The target is a RidA family protein from a Chloroflexota bacterium.

Target sequence: MEFIDPPGLWKAPRYANIVVAGEFAFIAGQTAFDEQGNVVGVGDIDAQCERALQNLMICLRAVKATPQDIVKVTNYVTDRAYLARLVEARNRIIGELRTASTAVVSGLARDTLLVEVDAIAHLGRR

Starting binder sequence: GEDEDEDEDEDSVTRFYRNSSDLDALKQRLAILQRQKRRLKELLKKFKKEGDKKIVKQVEKNMQRVDKRMESAEEAIKKQ

The predicted pose of the binder on its target:
Amino acid sequence: MEFIDPPGLWKAPRYANIVVAGEFAFIAGQTAFDEQGNVVGVGDIDAQCERALQNLMICLRAVKATPQDIVKVTNYVTDRAYLARLVEARNRIIGELRTASTAVVSGLARDTLLVEVDAIAHLGRR
Amino acid sequence: GEDEDEDEDEDSVTRFYRNSSDLDALKQRLAILQRQKRRLKELLKKFKKEGDKKIVKQVEKNMQRVDKRMESAEEAIKKQ
């Protein structure tokens, strides 16, 4: 297995941002963290969606993948009303994709986070 | 300050609405802002109790920004 923490992302002490295993990249939940692990856009769902998805794009580029290689997405929002904002940001930033998708309303690891997105990308011959 | 809010005089969602659904879109925008304000109030209370002065200042600044956006949305609703 290969463990990757790309430049531009916060390097968490207890997990890797990306694990490559076989033909798949498992991308840890991306949030509105800057490189230092500070939350940007506190209280601003649109700013946090944008940063979380830009961080997801950093992960995809680090494994030479594109959004079209995503086969599964899990979306977390802290308020059901935020889901429409996340969908709009996803369509703008990574495009409309046909993936297996989960959406959940739940608390997140930091009180200042409003959104988190994880993904699985297929890196093989497909 | 206040002049900076005029630099974003109208967001793209508000600008593209021009029929009876415009009021519904403005109300939805206001509801999102109200939820953000409620969350920021909770964060302010928590971080003041914890004594984290840096994040308290960030939360207060962001609350002011949300208040200005709520005022703009409320004024736009009155014009409908």
């Amino acid at each position: 297995m290969e463990f990757i923490d790309p430049p531009g992302l916060w390097k968490a002490p207890r997990y890797a941002n990306i694990v490559v295993a076989g033909e798949f990249a498992f991308i840890a939940g991306q949030t509105a963290f800057d490189e230092q692990g500070n939350v940007v856009g506190v209280g601003d769902i649109d700013a946090q969606c944008e940063r979380a998805l830009q961080n997801l794009m950093i992960c995809l580029r680090a494994v030479k993948a594109t959004p079209q290689d995503i086969v599964k997405v899990t979306n977390y929002v802290t308020d059901r009303a935020y889901l429409a904002r996340l969908v709009e940001a996803r369509n703008r930033i990574i495009g409309e994709l046909r993936t297996a998708s989960t959406a959940v309303v739940s608390g997140l690891a930091r009180d200042t986070l409003l959104v988190e997105v994880d993904a699985i990308a297929h890196l093989g011959r497909r | 300050g206040e002049d900076e809010d005029e630099d974003e005089d109208e967001d793209s969602v508000t600008r593209f609405y021009r029929n009876s659904s415009d009021l519904d879109a403005l109300k939805q925008r206001l509801a999102i802002l109200q939820r953000q304000k409620r969350r920021l109030k909770e964060l302010l209370k928590k971080f003041k109790k914890e004594g984290d002065k840096k994040i308290v200042k960030q939360v207060e600044k962001n609350m002011q920004r949300v208040d200005k956006r709520m005022e703009s949305a409320e004024e736009a609703i009155k014009k409908q």

All structures and changes in binding described here are computed predictions, and none has been checked by experiment.

## Trial 1

The starting binder is the first baseline. In its second helix, Leu43 rests against target Asp111 and Thr112, and Phe47 against Thr112. What follows from Leu43 to Tyr together with Phe47 to Val?

Result: The variant scores below the baseline. No reliable pose emerges, so its contacts are unknown. Enlarging one side chain while shrinking its neighbor may spoil the fit against this target loop.

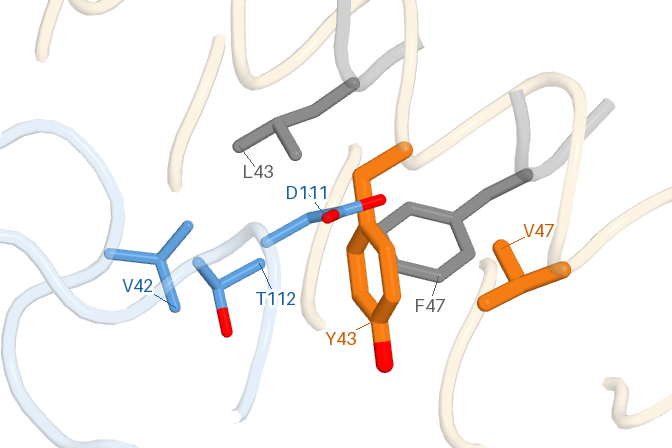
Leu43 to Tyr and Phe47 to Val near target Val42, Asp111 and Thr112, with old side chains gray, new ones orange and target residues blue. Each close-up shows one of several predicted models, with close polar atoms joined by dashes; the description keeps to bonds found in a majority of the models.

## Trial 2

Binder Gln36, in the second helix, lies against target Gly43, Asp44 and Tyr82 and hydrogen-bonds to the backbone of Ile45. Val59, in the third helix, grazes target Val42. How do Gln36 to Gly and Val59 to Ala fare?

Result: The pair is predicted to strengthen binding greatly and becomes the baseline. Gly36 only brushes target Gly43 and Tyr82, and Ala59 has no stable contact.

The binder shifts. Its Ser12 and Gln28 now hydrogen-bond to target Glu50 and Arg85 respectively, and its Phe16 meets target Arg92. Binder Ile32 leaves target Ala81, while binder Lys46 and Phe47 lose their packing against target Asp111 and Thr112. Removing the glutamine side chain may let the binder settle with its first helix engaged, though neither substitution is tested alone.

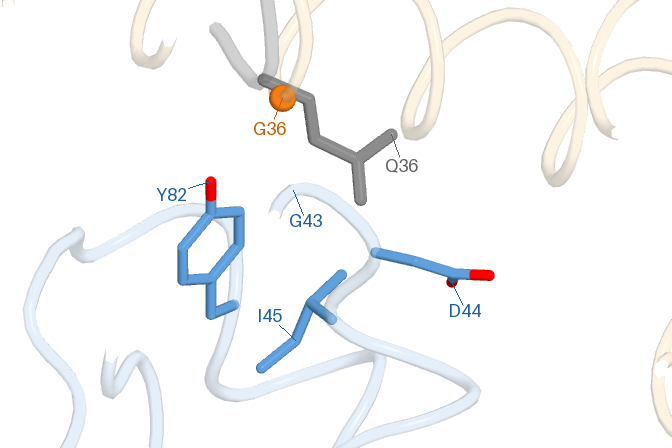
Gln36 to Gly beside target Gly43, Asp44, Ile45 and Tyr82.

## Trial 3

In the baseline's second helix, Gln28 hydrogen-bonds to target Arg85 and Leu33 leans on target Asp44. What is the effect of Gln28 to Phe with Leu33 to Ser?

Result: This design is far inferior by the score and has no dependable pose. Phenylalanine cannot form glutamine's hydrogen bond, and serine offers less packing surface than leucine, so either could contribute.

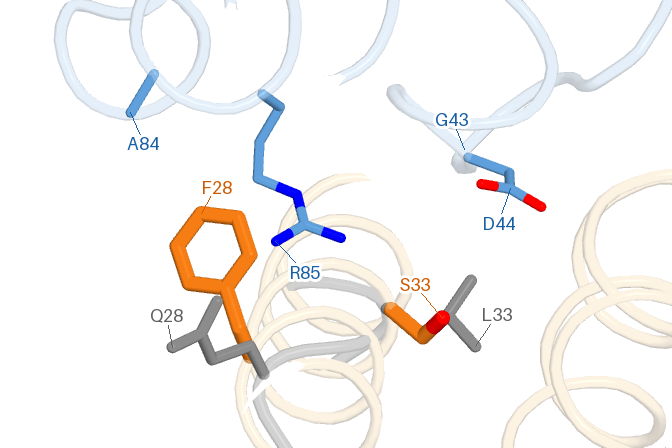
Gln28 to Phe and Leu33 to Ser, overlaid on the baseline pose, near target Gly43, Asp44, Ala84 and Arg85.

## Trial 4

Binder Phe16, in the first helix, lies against target Arg92, and binder Leu33 against target Asp44. What happens with Phe16 to Ala and Leu33 to Met?

Result: Binding is predicted to weaken sharply, and the binder's placement is uncertain. Alanine removes a ring that can cover arginine's long side chain, and flexible methionine may not reproduce leucine's fit.

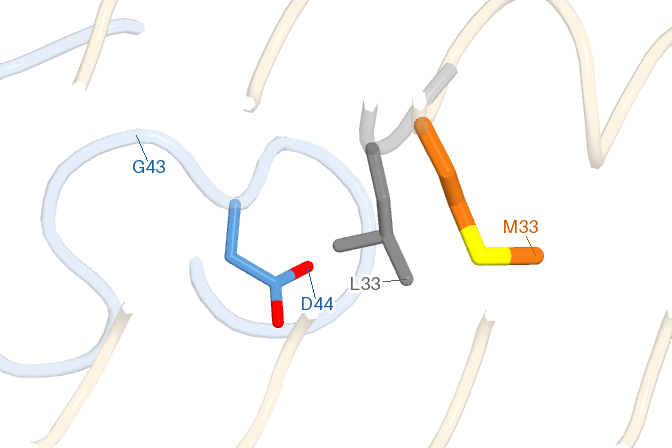
Leu33 to Met beside target Gly43 and Asp44.

## Trial 5

Binder Asp7 sits in a loop with no steady target contact, while Arg29, in the second helix, forms salt bridges with target Asp44 and Asp46. How does the design respond to Asp7 to Phe and Arg29 to Glu?

Result: It scores far below the baseline. Phe7 finds no lasting partner, and Glu29 pairs with target Arg85 but sits near the like charge of Asp46. The pose moves, gaining some second-helix packing while binder Ser12, Val13 and Phe16 lose their contacts. Giving up a positive charge beside two aspartates is the likely cost.

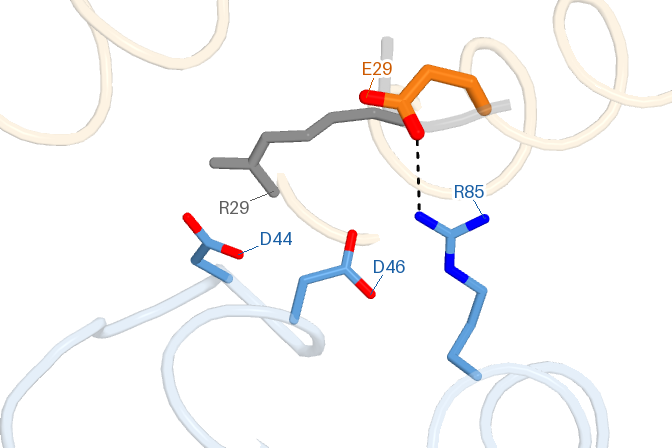
Arg29 to Glu among target Asp44, Asp46 and Arg85.

## Trial 6

Val13, in the binder's first helix, touches target Asp46, and Val66, in the third, touches target Gly43. Where do Val13 to Ile and Val66 to Ser leave the design?

Result: It falls far below the baseline by the score, with no trustworthy pose. Isoleucine's extra carbon may crowd a close fit, or serine may cover the target glycine less well than valine.

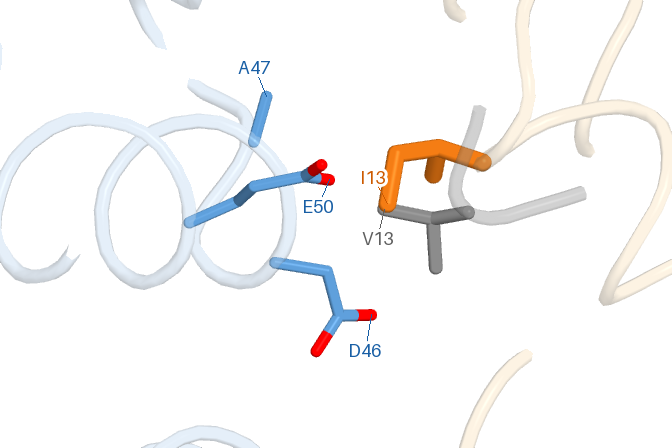
Val13 to Ile near target Asp46, Ala47 and Glu50.

## Trial 7

Binder Val13 and Leu33 rest on target Asp46 and Asp44 respectively. What comes of Val13 to Gly with Leu33 to Thr?

Result: A large weakening of binding is predicted, and the model settles on no clear pose. Both substitutions remove nonpolar surface, which probably reduces packing, and glycine may also loosen the first helix.

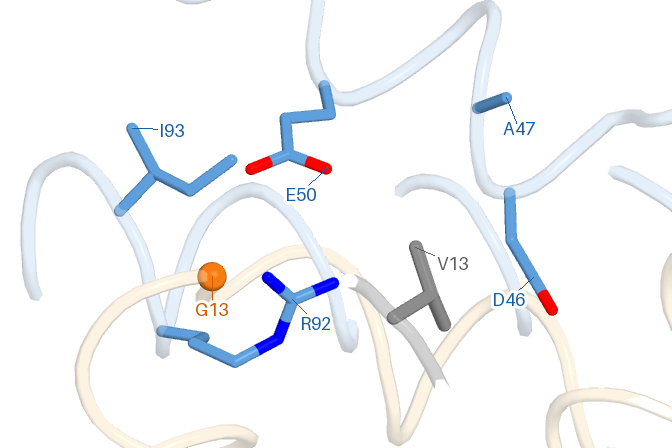
Val13 to Gly, superimposed on the baseline pose, near target Asp46, Ala47, Glu50, Arg92 and Ile93.

## Trial 8

Binder Gln28 hydrogen-bonds to target Arg85. Further along the second helix, Leu40 meets target Val42 and Gly43. How do Gln28 to His and Leu40 to Tyr compare with the baseline?

Result: The variant is much inferior by the score and cannot be placed reliably. Tyrosine may be too bulky against this loop, and histidine may not match glutamine's bonding geometry.

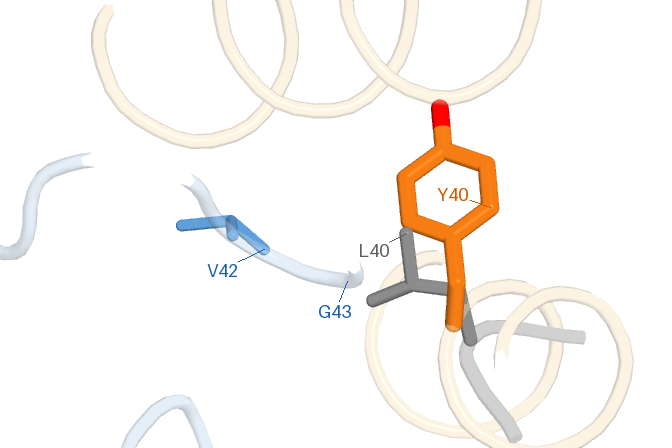
Leu40 to Tyr beside target Val42 and Gly43.

## Trial 9

Binder Gln28 bonds to target Arg85, and its neighbor Arg29 pairs with target Asp44 and Asp46. What do Gln28 to Ala and Arg29 to Glu do?

Result: Together they are predicted to weaken binding greatly. Ala28 has no stable contact, and Glu29 again bridges to target Arg85 while lying close to Asp46. Binder Arg69 picks up target Asp46 in the shifted pose, but binder Ser12, Val13 and Phe16 lose their contacts. The new salt bridges apparently cannot replace the original arrangement.

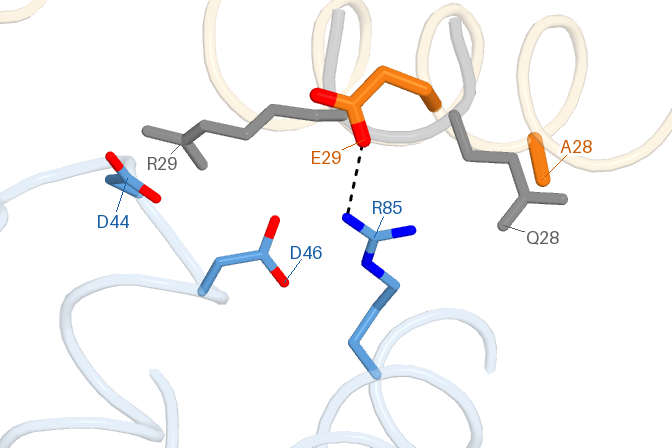
Arg29 to Glu and Gln28 to Ala with target Asp44, Asp46 and Arg85.

## Trial 10

In the binder's first helix, Ser12 hydrogen-bonds to target Glu50 and Val13 touches target Asp46. What is predicted for Ser12 to Ala and Val13 to Phe?

Result: The design scores far below the baseline. Ala12, lacking a hydroxyl, only skims target Glu50. Phe13 reaches target Asp46 and Arg85, and binder Arg29 adds packing against Asp46. However, binder Phe16 loses target Arg92, and binder Gln28 loses its bond to Arg85. The larger ring may disturb nearby contacts, compounding the loss of serine's bond.

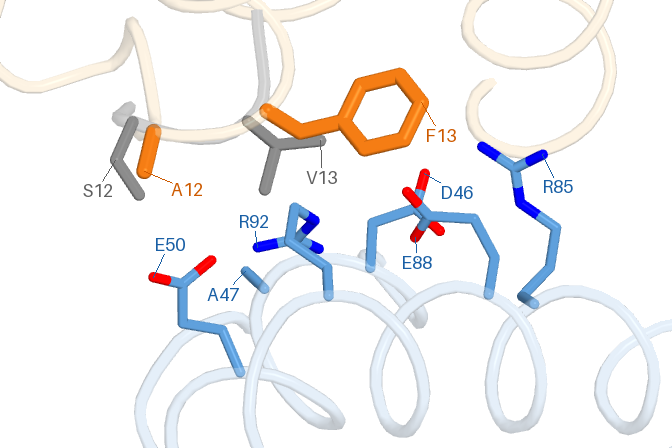
Val13 to Phe and Ser12 to Ala near target Asp46, Glu50, Arg85 and Arg92.

## Trial 11

Binder Glu6, in a loop, has no steady target contact. Ile32, in the second helix, nestles against target Ile45, Tyr82 and Arg85. How do Glu6 to Asp and Ile32 to Val turn out?

Result: The pair is inferior by the score. Asp6 still has no stable partner, and Val32 keeps target Ile45 and Arg85 but loses Tyr82. Binder Arg35 now touches that tyrosine, and binder Arg29 adds packing against target Asp46. Valine, one carbon shorter, probably fills this site less completely.

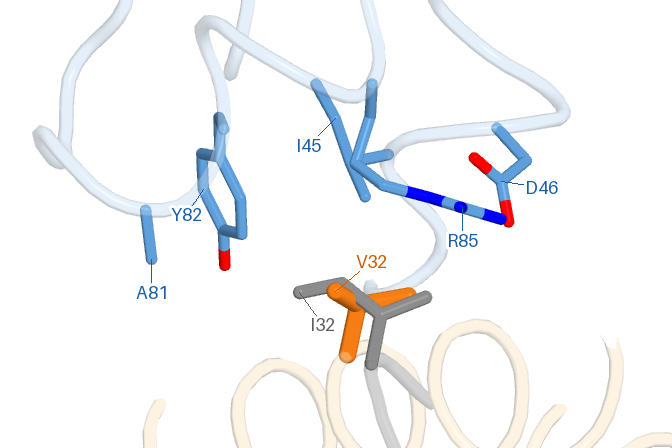
Ile32 to Val among target Ile45, Ala81, Tyr82 and Arg85.

## Trial 12

Tyr17, in the binder's first helix, hydrogen-bonds to target Glu88, while binder Leu43 lies against target Asp111. What follows from Tyr17 to Asp and Leu43 to Asn?

Result: Predicted binding weakens greatly, and no convincing pose is found. Aspartate could repel the target glutamate. Asparagine, like tyrosine earlier, may be a poor match for leucine's nonpolar shape at position 43.

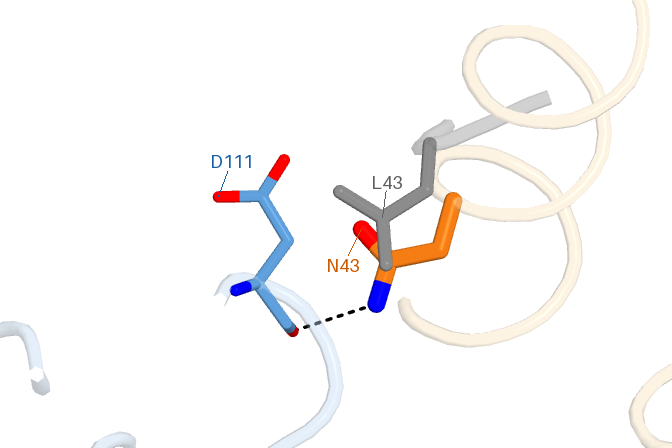
Leu43 to Asn beside target Asp111.

## Trial 13

In the second helix, binder Arg35 forms a salt bridge with target Asp79 and rests against Asp79 and Ala81. Binder Arg39 hydrogen-bonds to target Thr78 and touches Leu114. What is the outcome of Arg35 to Ala with Arg39 to Phe?

Result: The variant is far inferior by the score. Ala35 touches target Asp79 and Tyr82, and Phe39 spreads over target Gly43, Asp111, Thr112 and Leu114.

As the pose changes, binder Arg38 takes over the bridge to target Asp79, binder Asp11 approaches the like charge of target Asp46, and binder Ser12, Phe16 and Gln28 lose their partners. Broader packing seems not to repay the loss of two positive charges on this acidic surface.

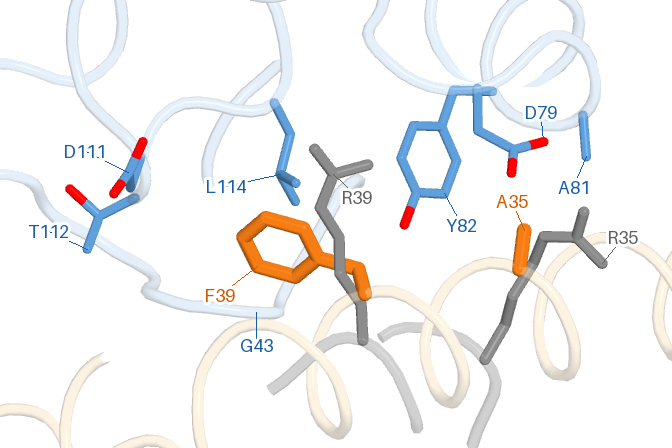
Arg39 to Phe and Arg35 to Ala near target Asp79, Tyr82, Asp111, Thr112 and Leu114.

## Trial 14

Binder Arg29 pairs with target Asp44 and Asp46, and binder Arg35 with target Asp79. How does the design fare with Arg29 to Asn and Arg35 to Gln?

Result: It scores well below the baseline, a large drop. Asn29 hydrogen-bonds to target Arg85, and Gln35 to target Asp79. The binder moves, gaining contacts with target Val42 and Thr112 but losing those of its Phe16 and Gln28, along with Ile32's packing against target Ile45. Neutral hydrogen bonds appear to be poor replacements for these salt bridges.

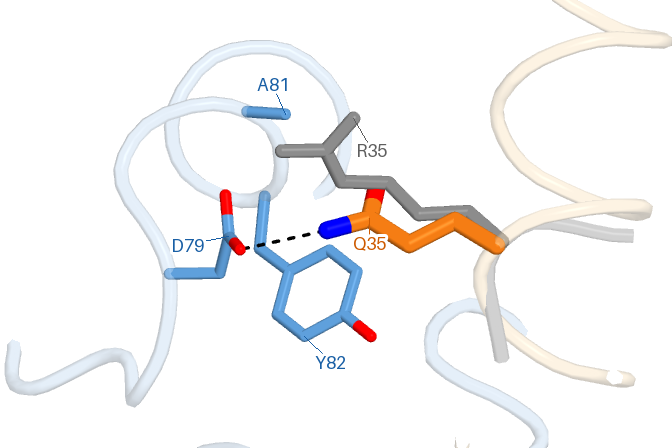
Arg35 to Gln beside target Asp79, Ala81 and Tyr82.

## Trial 15

Binder Asp7 has no lasting target contact, whereas Arg29 bridges to target Asp44 and Asp46. What happens with Asp7 to Glu and Arg29 to Glu?

Result: These substitutions are predicted to weaken binding greatly. Glu7 has no steady partner, and Glu29 turns to target Arg85. The pose shifts, bringing new third-helix contacts with target Val42 and Asp46 while binder Ser12, Val13 and Phe16 disengage. This first-helix loss accompanies every Glu29 variant, which points to the charge reversal as the cause.

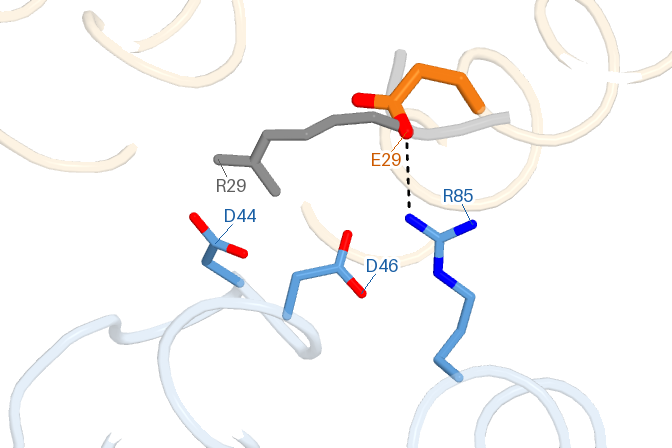
Arg29 to Glu near target Asp44, Asp46 and Arg85.

## Trial 16

Binder Asp7 makes no stable contact with the target, and Gln28 hydrogen-bonds to target Arg85. What is the effect of Asp7 to Asn with Gln28 to Phe?

Result: By the score, the design is greatly inferior. Asn7 makes no steady contact, and Phe28 lies against target Arg85 without a hydrogen bond. That arginine may prefer a well-placed polar partner, although an effect of the loop substitution cannot be excluded.

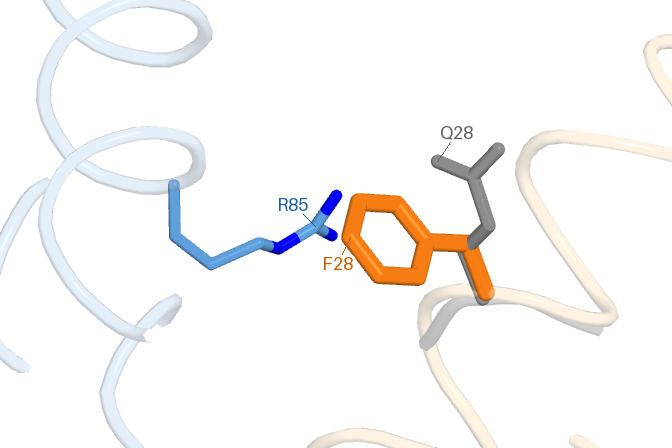
Gln28 to Phe beside target Arg85.

## Trial 17

Neither binder Asp7, in its loop, nor Arg65, in the third helix, touches the target consistently. What comes of Asp7 to Ala and Arg65 to Lys?

Result: The variant scores above the baseline and replaces it. Neither new residue has a steady target contact. Elsewhere, binder Val13 gains packing against target Ala47, and binder Tyr17 hydrogen-bonds to target Arg85 as Gln28 gives up that bond. The contacts do not explain how the substitutions produce this gain, or which one matters.

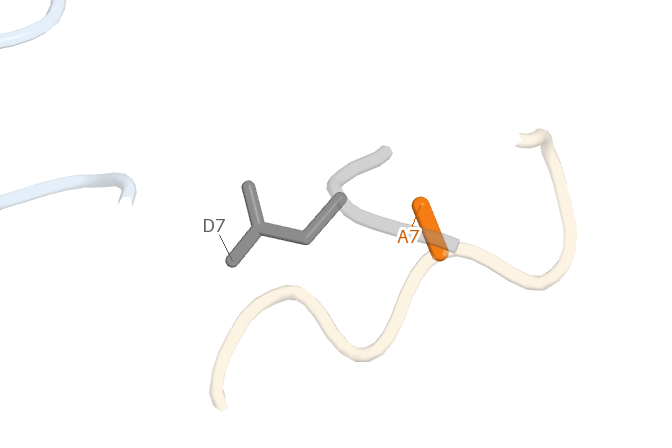
Asp7 to Ala, with the earlier binder overlaid on the variant's pose and no target residue near enough to draw.

## Trial 18

In this baseline, binder Tyr17 hydrogen-bonds to target Arg85, and binder Ile32 fits against target Ile45, Tyr82 and Arg85. How do Tyr17 to Trp and Ile32 to Val perform?

Result: Binding is predicted to weaken greatly, and the pose is unresolved. Tryptophan is bulkier and lacks tyrosine's hydroxyl, so it may fail to bond with the arginine, while valine may again underfill its site.

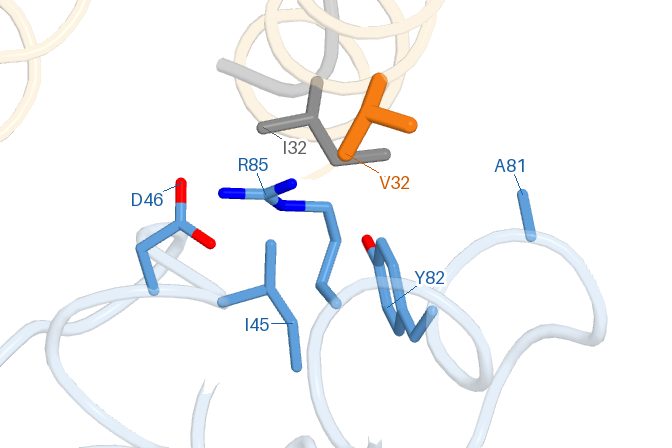
Ile32 to Val near target Ile45, Ala81, Tyr82 and Arg85.

## Trial 19

Binder Val13 rests against target Asp46, Ala47 and Glu50, while binder Gly36 lightly touches target Gly43 and Tyr82. What do Val13 to Ile and Gly36 to Tyr bring?

Result: The design scores far below the baseline and lacks a credible pose. Tyrosine probably obstructs the close approach that glycine allows, consistent with the earlier gain when glutamine is removed. Isoleucine at position 13 may add to the crowding.

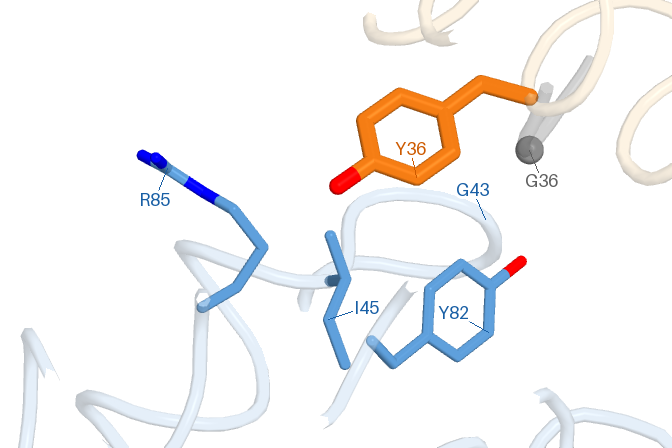
Gly36 to Tyr among target Gly43, Ile45, Tyr82 and Arg85.

## What the predictions favor

The best design comes from trial 17 and carries Asp7 to Ala, Gln36 to Gly, Val59 to Ala and Arg65 to Lys. It scores far above the starting binder, and its interface is modelled with confidence.

Final sequence: GEDEDEAEDEDSVTRFYRNSSDLDALKQRLAILQRGKRRLKELLKKFKKEGDKKIVKQAEKNMQKVDKRMESAEEAIKKQ

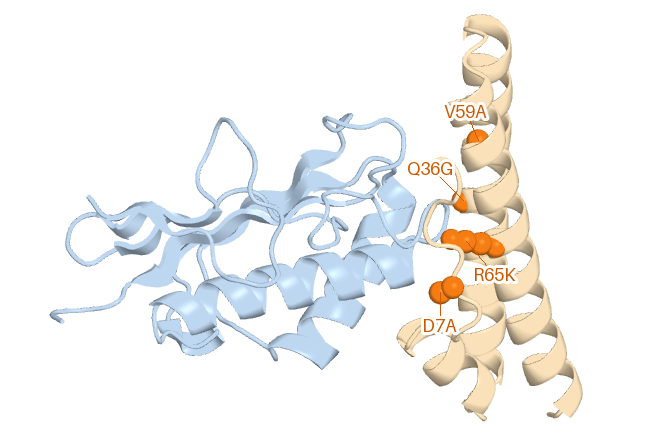
The final complex, with the target pale blue, the binder pale orange and the side chains that differ from the start as orange spheres.

Because the substitutions come in pairs, preferences at single positions are inferences. The predictions favor positive binder side chains facing the target's aspartates: Arg29 at Asp44 and Asp46, and Arg35 at Asp79. Binder Lys46 and Arg69, never varied, add salt bridges to target Asp111 and Asp44. Target Arg85 appears to suit a polar partner, finally binder Tyr17.

Between these charges, the favored side chains are nonpolar and closely sized. Binder Val13 meets target Asp46, Ala47 and Glu50, and binder Ile32 meets target Ile45, Tyr82 and Arg85. Binder Leu33, Leu40, Leu43 and Val66 cover target Asp44, Val42, Asp111 and Gly43 respectively, with binder Asn62 also against Val42. At binder position 36, glycine seems to leave room for a close approach.

The predictions argue against neutralizing or reversing the charges at binder positions 29 and 35, adding bulk at 13, 36 or 40, and shortening Ile32 or replacing the interface leucines. They also disfavor new contacts that come at the price of the first helix's hold on the target.